Engineer: The target is a bacterial sodium:proton antiporter, or possibly just part of one: MTVAATPVTKRPLLLRAWGFVVFVFHFFRELVLANLDLTILLLSGKYKEIEPGFIEYPVDHLTRRELLILSHCITLTPGSATIEVAPDFSKLVIHVLDMRRKEALIRSIREGLEGPILRWTR

The starting design is a 73-residue minibinder: DDDDDDAAEELADRFLRLDFGLLRDGGVRKSFEDASNNPIKLIRLHQEAIVRDAIRFFFYLFLEAAADADDDQ

Structure prediction before any mutation:
Amino acid sequence: MTVAATPVTKRPLLLRAWGFVVFVFHFFRELVLANLDLTILLLSGKYKEIEPGFIEYPVDHLTRRELLILSHCITLTPGSATIEVAPDFSKLVIHVLDMRRKEALIRSIREGLEGPILRWTR
Amino acid sequence: DDDDDDAAEELADRFLRLDFGLLRDGGVRKSFEDASNNPIKLIRLHQEAIVRDAIRFFFYLFLEAAADADDDQ
Repeated sequence: MTVAATPVTKRPLLLRAWGFVVFVFHFFRELVLANLDLTILLLSGKYKEIEPGFIEYPVDHLTRRELLILSHCITLTPGSATIEVAPDFSKLVIHVLDMRRKEALIRSIREGLEGPILRWTR
Repeated sequence: DDDDDDAAEELADRFLRLDFGLLRDGGVRKSFEDASNNPIKLIRLHQEAIVRDAIRFFFYLFLEAAADADDDQ
């Protein structure tokens, strides 16, 4: 019995190239929007009301690929920045500009970033 | 014979170690700690991190796509 090890990716090559172009566009869009959000924070004067701090986010259930993707997506989200990964890769250390919204931020990361990443990678 | 999955995981592991490991010697964390009483500087550090991480993440994705496209002719 011959097992067909046919590459599954052959047919979607054009779709993958288009998907990459769309991804690059959205990537730059989010980069611009994130920096604009922070610039508005500076111009509005509301930075005087922020309570910055550090949080830890558990990631021991993620593969290295998933962890890398998540860590960068967190930094690209305005108001949060991944600054450190624990040496055993169990936790991310994230600096947040406003700890008053810590619970909402954690939920946003779990549901808005980690969840979609896992649906894509798994 | 799952070498492709292992290669992608190894690439991500190397990027994690370069981006967030001991190569920085904790300098990024110290910068944020030193600026803790200066919210304007903290915001600028966040803007710098966004640009830096965007470049690094784009490079990782490019290398991962190139490795995936290094195909069997």

Where does it sit?

Analyst: It covers hydrophobic target helices, polar residues such as Asn35, Arg64 and His72, and strands carrying Phe54, Ile83 and His95. All structures and binding effects here are computed estimates, untested by experiment. Each mutant is compared with the template, the best design so far.

Engineer: Binder Arg17, in helix 1, rests on target Phe89. How would leucine in its place change engagement?

Analyst: Predicted engagement is about the same, so the template stays. Leucine makes no steady contact, suggesting that touching Phe89 from here matters little.

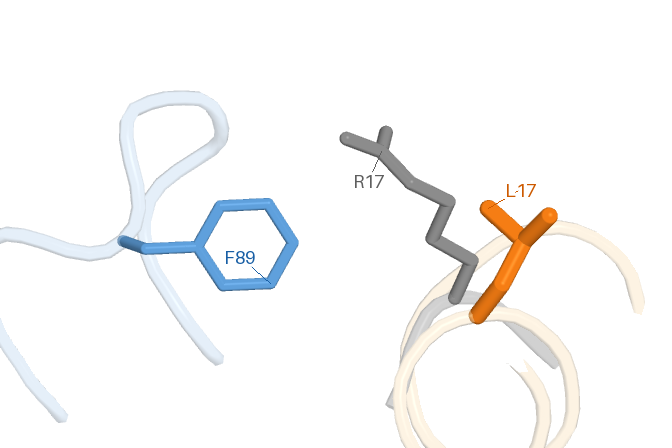
Leucine in place of Arg17 near target Phe89, with the old side chain gray, the new one orange and target residues blue. Here and below, any dashes link polar atoms that lie close in one sampled model; some don't hold up in repeat predictions, and the text doesn't count them.

Engineer: Binder Asp53, in helix 3, hydrogen-bonds to target His72 and Thr75. Is serine there worth synthesizing for tighter binding?

Analyst: Likely yes: predicted binding improves, and this becomes the template. Serine keeps the His72 bond and still touches Thr75. A small neutral hydroxyl may be cheaper to bury than a carboxylate.

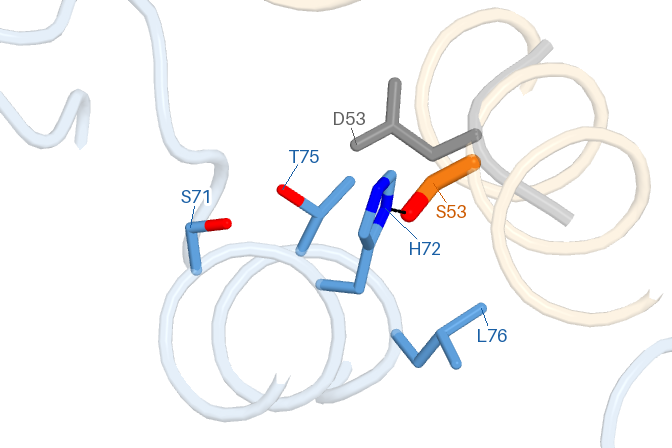
Serine in place of Asp53, with target His72 and Thr75.

Engineer: Binder Gln47 hydrogen-bonds to target Thr39 and the Asn35 backbone, while binder Tyr60 meets target Leu68. Do leucine at 47 and phenylalanine at 60 raise affinity?

Analyst: No, predicted affinity falls. Phe60 still meets Leu68, but Leu47 has no steady contact. The missing hydrogen bonds are the likelier cause, though the pairing leaves that open.

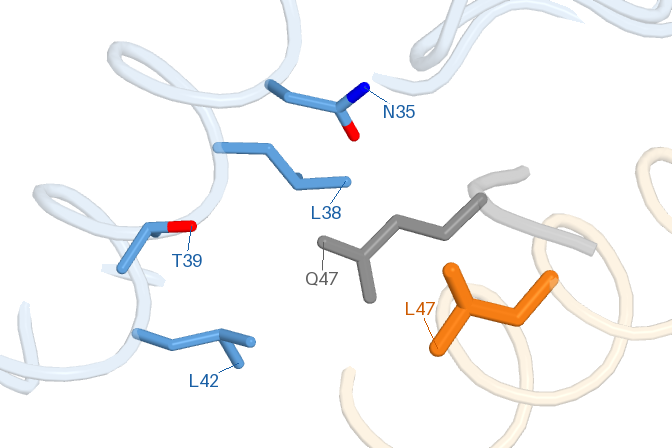
Leucine in place of Gln47, with target Asn35, Leu38 and Thr39.

Engineer: Binder Ala54 faces target Phe27 and Leu31. What is the net effect of glutamate there?

Analyst: A predicted loss. Glutamate keeps those neighbors and reaches target Leu76, but probably pays for burying a charge among hydrophobic side chains.

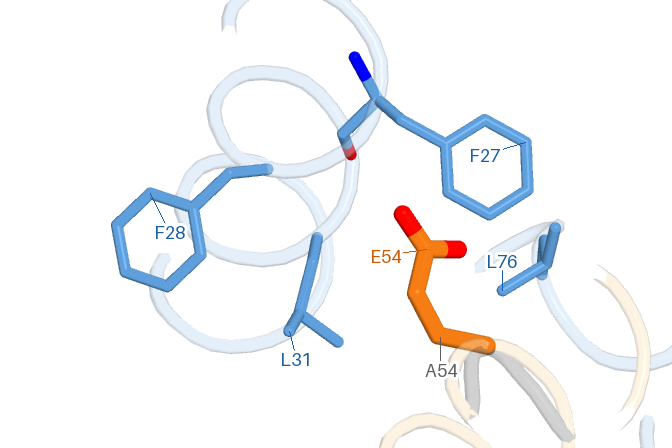
Glutamate in place of Ala54, with target Phe27, Leu31 and Leu76.

Engineer: Binder Ile50 lies against target Ala34 and Leu76. How would glutamine change engagement?

Analyst: The models show little change, and the template stands. Glutamine gives up Leu76 but hydrogen-bonds to target Asn35, plausibly an even trade.

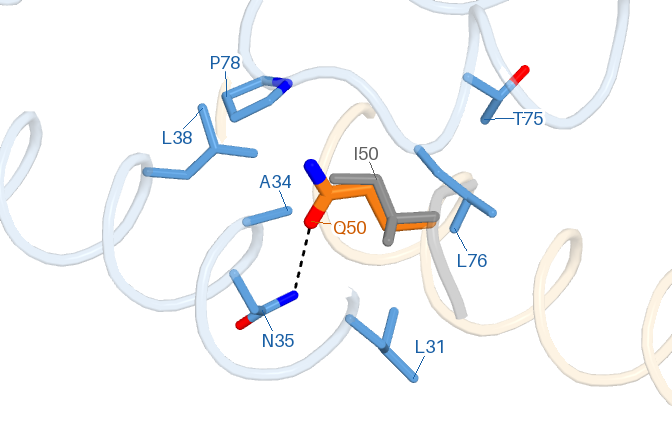
Glutamine in place of Ile50, with target Ala34, Asn35 and Leu76.

Engineer: Binder Glu9 hydrogen-bonds to target Thr63 and the Arg64 backbone; binder Phe20 touches target Ser71, Thr82 and Val85. Is a mutant with aspartate at 9 and tryptophan at 20 worth making?

Analyst: Probably not, as predicted binding looks unchanged. Asp9 bonds to the target's Arg65 backbone, while Trp20 bonds to its Val85 backbone and reaches Pro87. The new contacts seem merely to replace the old.

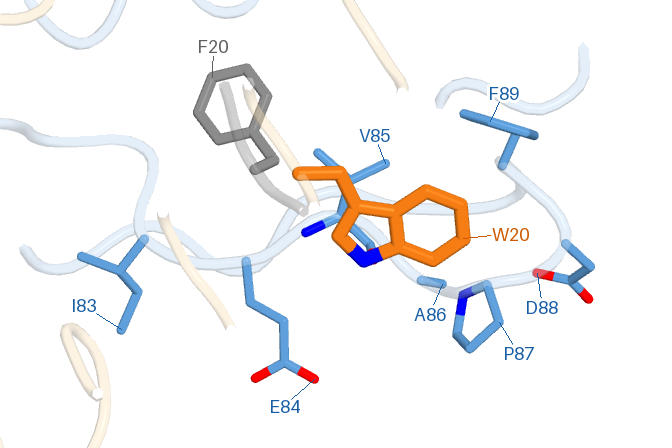
Tryptophan in place of Phe20, with target Val85 and Pro87.

Engineer: Binder Ile43 nestles among target Leu38, Leu41, Leu42, Tyr47 and Leu97; binder Glu64 forms a salt bridge with target Arg65. Do serine at 43 and methionine at 64 gain affinity?

Analyst: No, computed affinity drops. Serine only grazes Leu38, and methionine finds no steady partner. The vacated hydrophobic pocket, the broken salt bridge or both could be responsible.

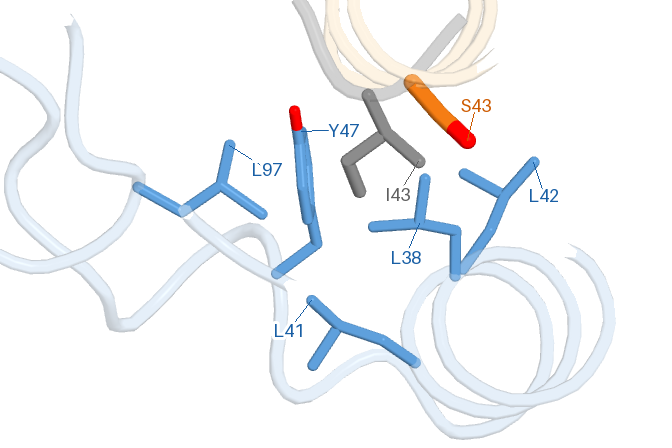
Serine in place of Ile43, with target Leu38, Leu41, Leu42, Tyr47 and Leu97.

Engineer: Binder Phe15 touches target Leu68, and Phe32, in the binder's helix 2, covers target Phe54, Ile83 and His95. What is the net effect of valine at 15 and tyrosine at 32?

Analyst: Essentially none is predicted. Both keep their partners, so a smaller hydrophobic group at 15 and an added hydroxyl at 32 appear tolerable together.

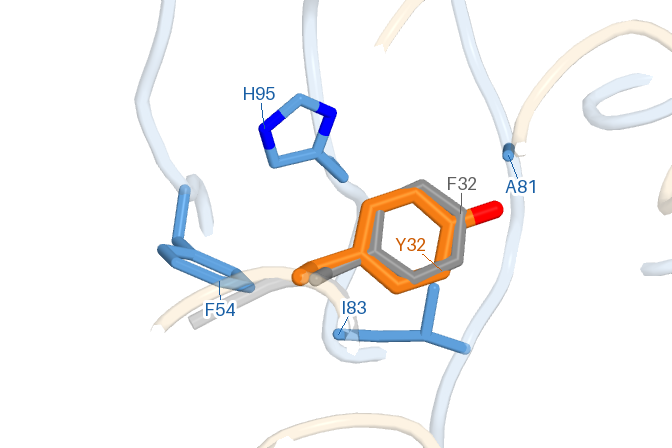
Tyrosine in place of Phe32, with target Phe54, Ile83 and His95.

Engineer: Return to binder Glu9, bonded to target Thr63 and Arg64, and binder Ile50, against target Ala34 and Leu76. How would leucine at 9 and arginine at 50 change engagement?

Analyst: They are predicted to weaken it. Leu9 loses the hydrogen bonds, Arg50 brings a charge beside target Leu31 and Leu76, and binder Gln47 lets go of target Thr39. Any of these might contribute.

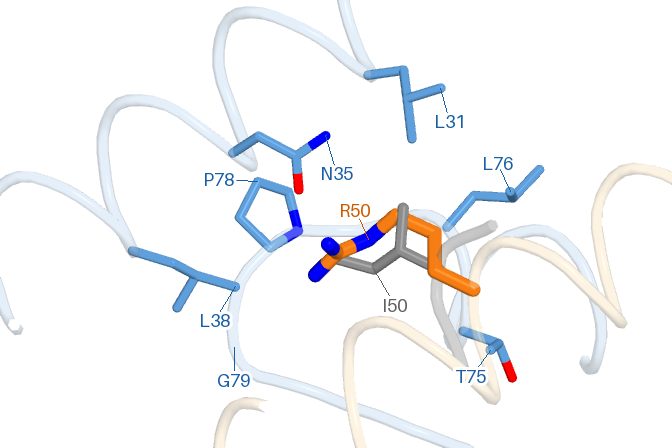
Arginine in place of Ile50, with target Leu31 and Leu76.

Engineer: Binder Phe15 touches target Leu68, and binder Leu16 sits among target Arg64, Leu67, Leu68 and Phe89. Are lysine at 15 and isoleucine at 16 worth synthesizing?

Analyst: No, that mutant is expected to bind worse. Both keep their partners, and Ile16 adds target Val85, but binder Glu9 and Ala12 lose contacts. Perhaps the new charge or the different branching unsettles helix 1.

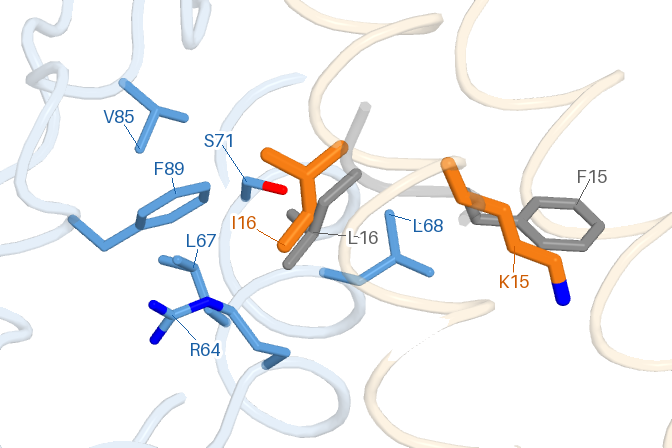
Isoleucine in place of Leu16 and lysine in place of Phe15, with target Arg64, Leu67, Leu68 and Phe89.

Engineer: Binder Leu42, early in helix 3, contacts target Pro52 and His95. Is proline a gain-of-affinity swap?

Analyst: No, it lowers modeled affinity. His95 is lost, and binder Pro39 parts from target Ile50. Proline has less reach and may also distort the helix.

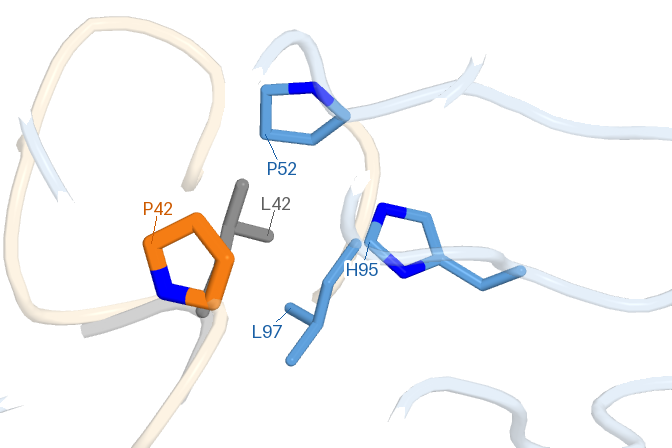
Proline in place of Leu42, with target Pro52 and His95.

Engineer: Binder Val28 leans on target Ile83. What is the net effect of leucine?

Analyst: No real difference is predicted. Leucine leans on the same residue, so the extra carbon apparently adds little.

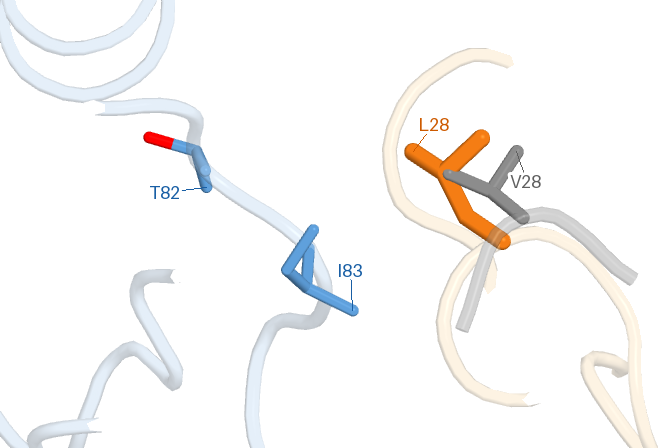
Leucine in place of Val28, with target Thr82 and Ile83.

Engineer: Take binder Leu16, beside target Leu67 and Leu68, and binder Gln47, bonded to target Asn35 and Thr39. How would phenylalanine at 16 and histidine at 47 change engagement?

Analyst: Modeled engagement weakens. Phe16 loses Leu68, and His47 touches its neighbors without hydrogen-bonding to them. Either ring could be a poor fit.

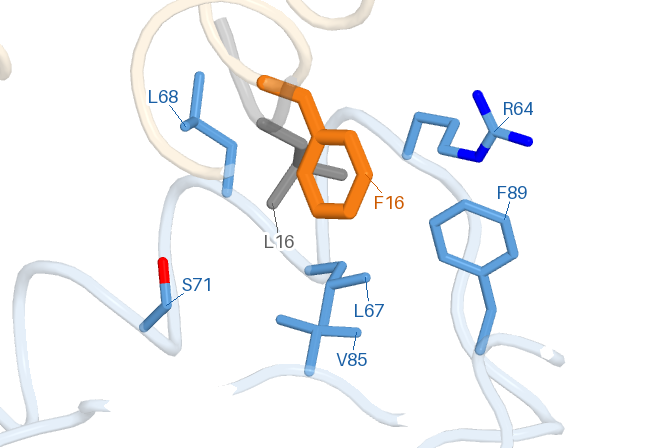
Phenylalanine in place of Leu16, with target Arg64, Leu67, Leu68 and Phe89.

Engineer: Is proline in place of binder Ala54, facing target Phe27 and Leu31, worth making?

Analyst: No, predicted binding is worse. Both contacts persist, so they don't explain it. Proline lacks a backbone amide hydrogen and probably strains the middle of helix 3.

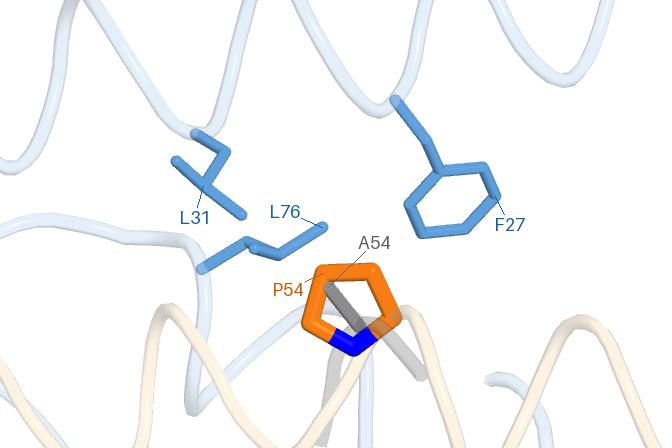
Proline in place of Ala54, with target Phe27 and Leu31.

Engineer: Binder Ala49 just brushes target Thr75 and Ala81. Does valine gain affinity?

Analyst: No, computed affinity holds about level. Valine settles against Thr75, but binder Ile50 loses target Leu76, which may cancel the benefit.

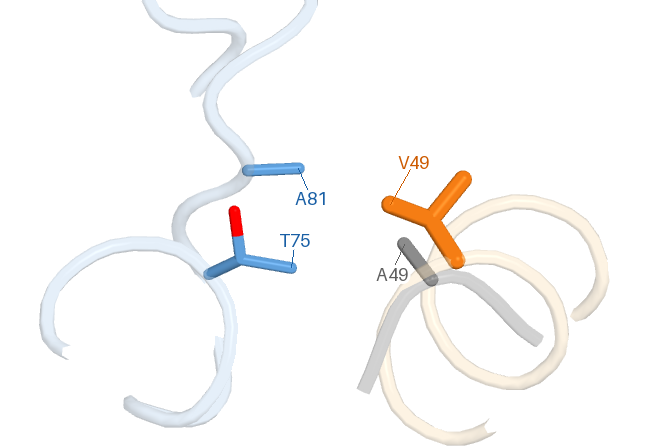
Valine in place of Ala49, with target Thr75 and Ala81.

Engineer: Binder Arg29 touches target Ile83 and forms a salt bridge with target Glu84; binder Arg56 skims target His72. What is the net effect of leucine at 29 and aspartate at 56?

Analyst: A predicted gain, and this mutant becomes the template. Leu29 gives up the salt bridge but spans target Phe54 and Ile83, binder Leu23 joins it on Ile83, and Asp56 still only skims His72. Better hydrophobic coverage is a plausible reason, but neither swap appears alone to earn the credit.

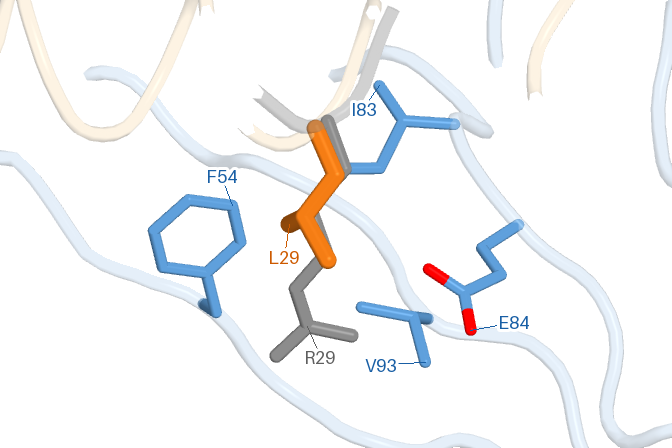
Leucine in place of Arg29, with target Phe54, Ile83 and Glu84.

Engineer: How would methionine in place of binder Gln47, with its bonds to target Asn35 and Thr39, change engagement?

Analyst: It weakens predicted engagement. Methionine touches target Asn35 and Leu38 but makes neither bond. This lone swap suggests the amide's hydrogen bonds matter, consistent with the leucine and histidine mutants.

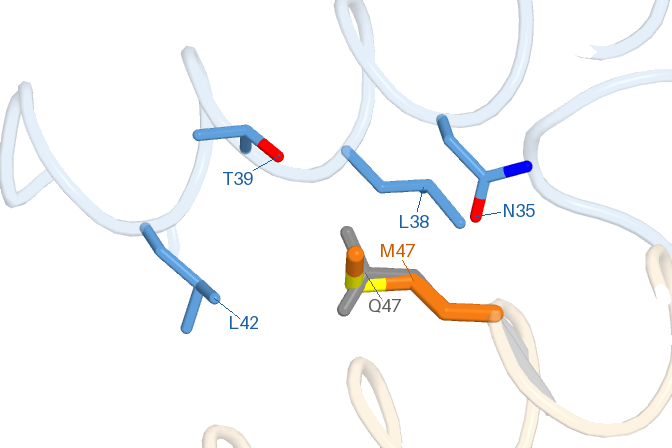
Methionine in place of Gln47, with target Asn35, Leu38 and Thr39.

Engineer: Which design comes out best overall?

Analyst: The one carrying serine in place of Asp53, leucine in place of Arg29 and aspartate in place of Arg56. It is predicted to bind better than the start, with a confidently modeled interface: DDDDDDAAEELADRFLRLDFGLLRDGGVLKSFEDASNNPIKLIRLHQEAIVRSAIDFFFYLFLEAAADADDDQ

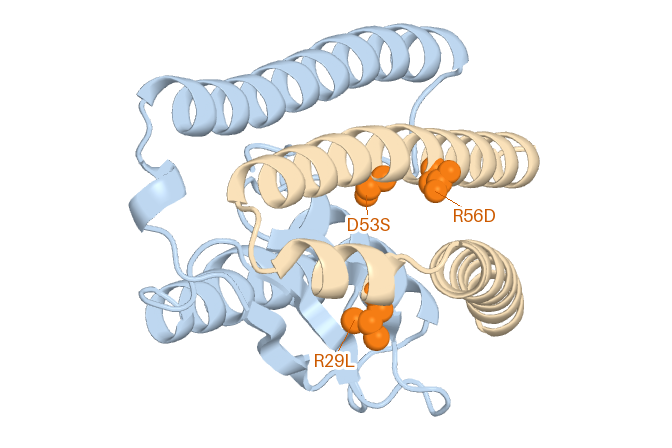
The final complex, with the target pale blue, the binder pale orange and side chains that differ from the start as orange spheres.

Engineer: So what does this target want from a binder?

Analyst: The predictions favor hydrophobic coverage with well-placed neutral hydrogen bonds. On the binder's helix 3, that means glutamine at 47 for target Asn35 and Thr39, serine at 53 for target His72, alanine at 54 and leucine at 42. Evidence from paired swaps also supports keeping binder Ile43 in its pocket and Leu16 by target Leu67 and Leu68, and using Leu29, alongside Asp56, to cover target Phe54 and Ile83.

They also lean, less certainly, toward acids at binder positions 9 and 64, near target Arg64 and Arg65. Binder positions 17, 28 and 49 tolerate modest hydrophobic swaps, 32 takes phenylalanine or tyrosine, and 50 takes isoleucine or glutamine. The models disfavor proline at 42 or 54, charge against the target's hydrophobic helices, and giving up the hydrogen bonds of binder Gln47.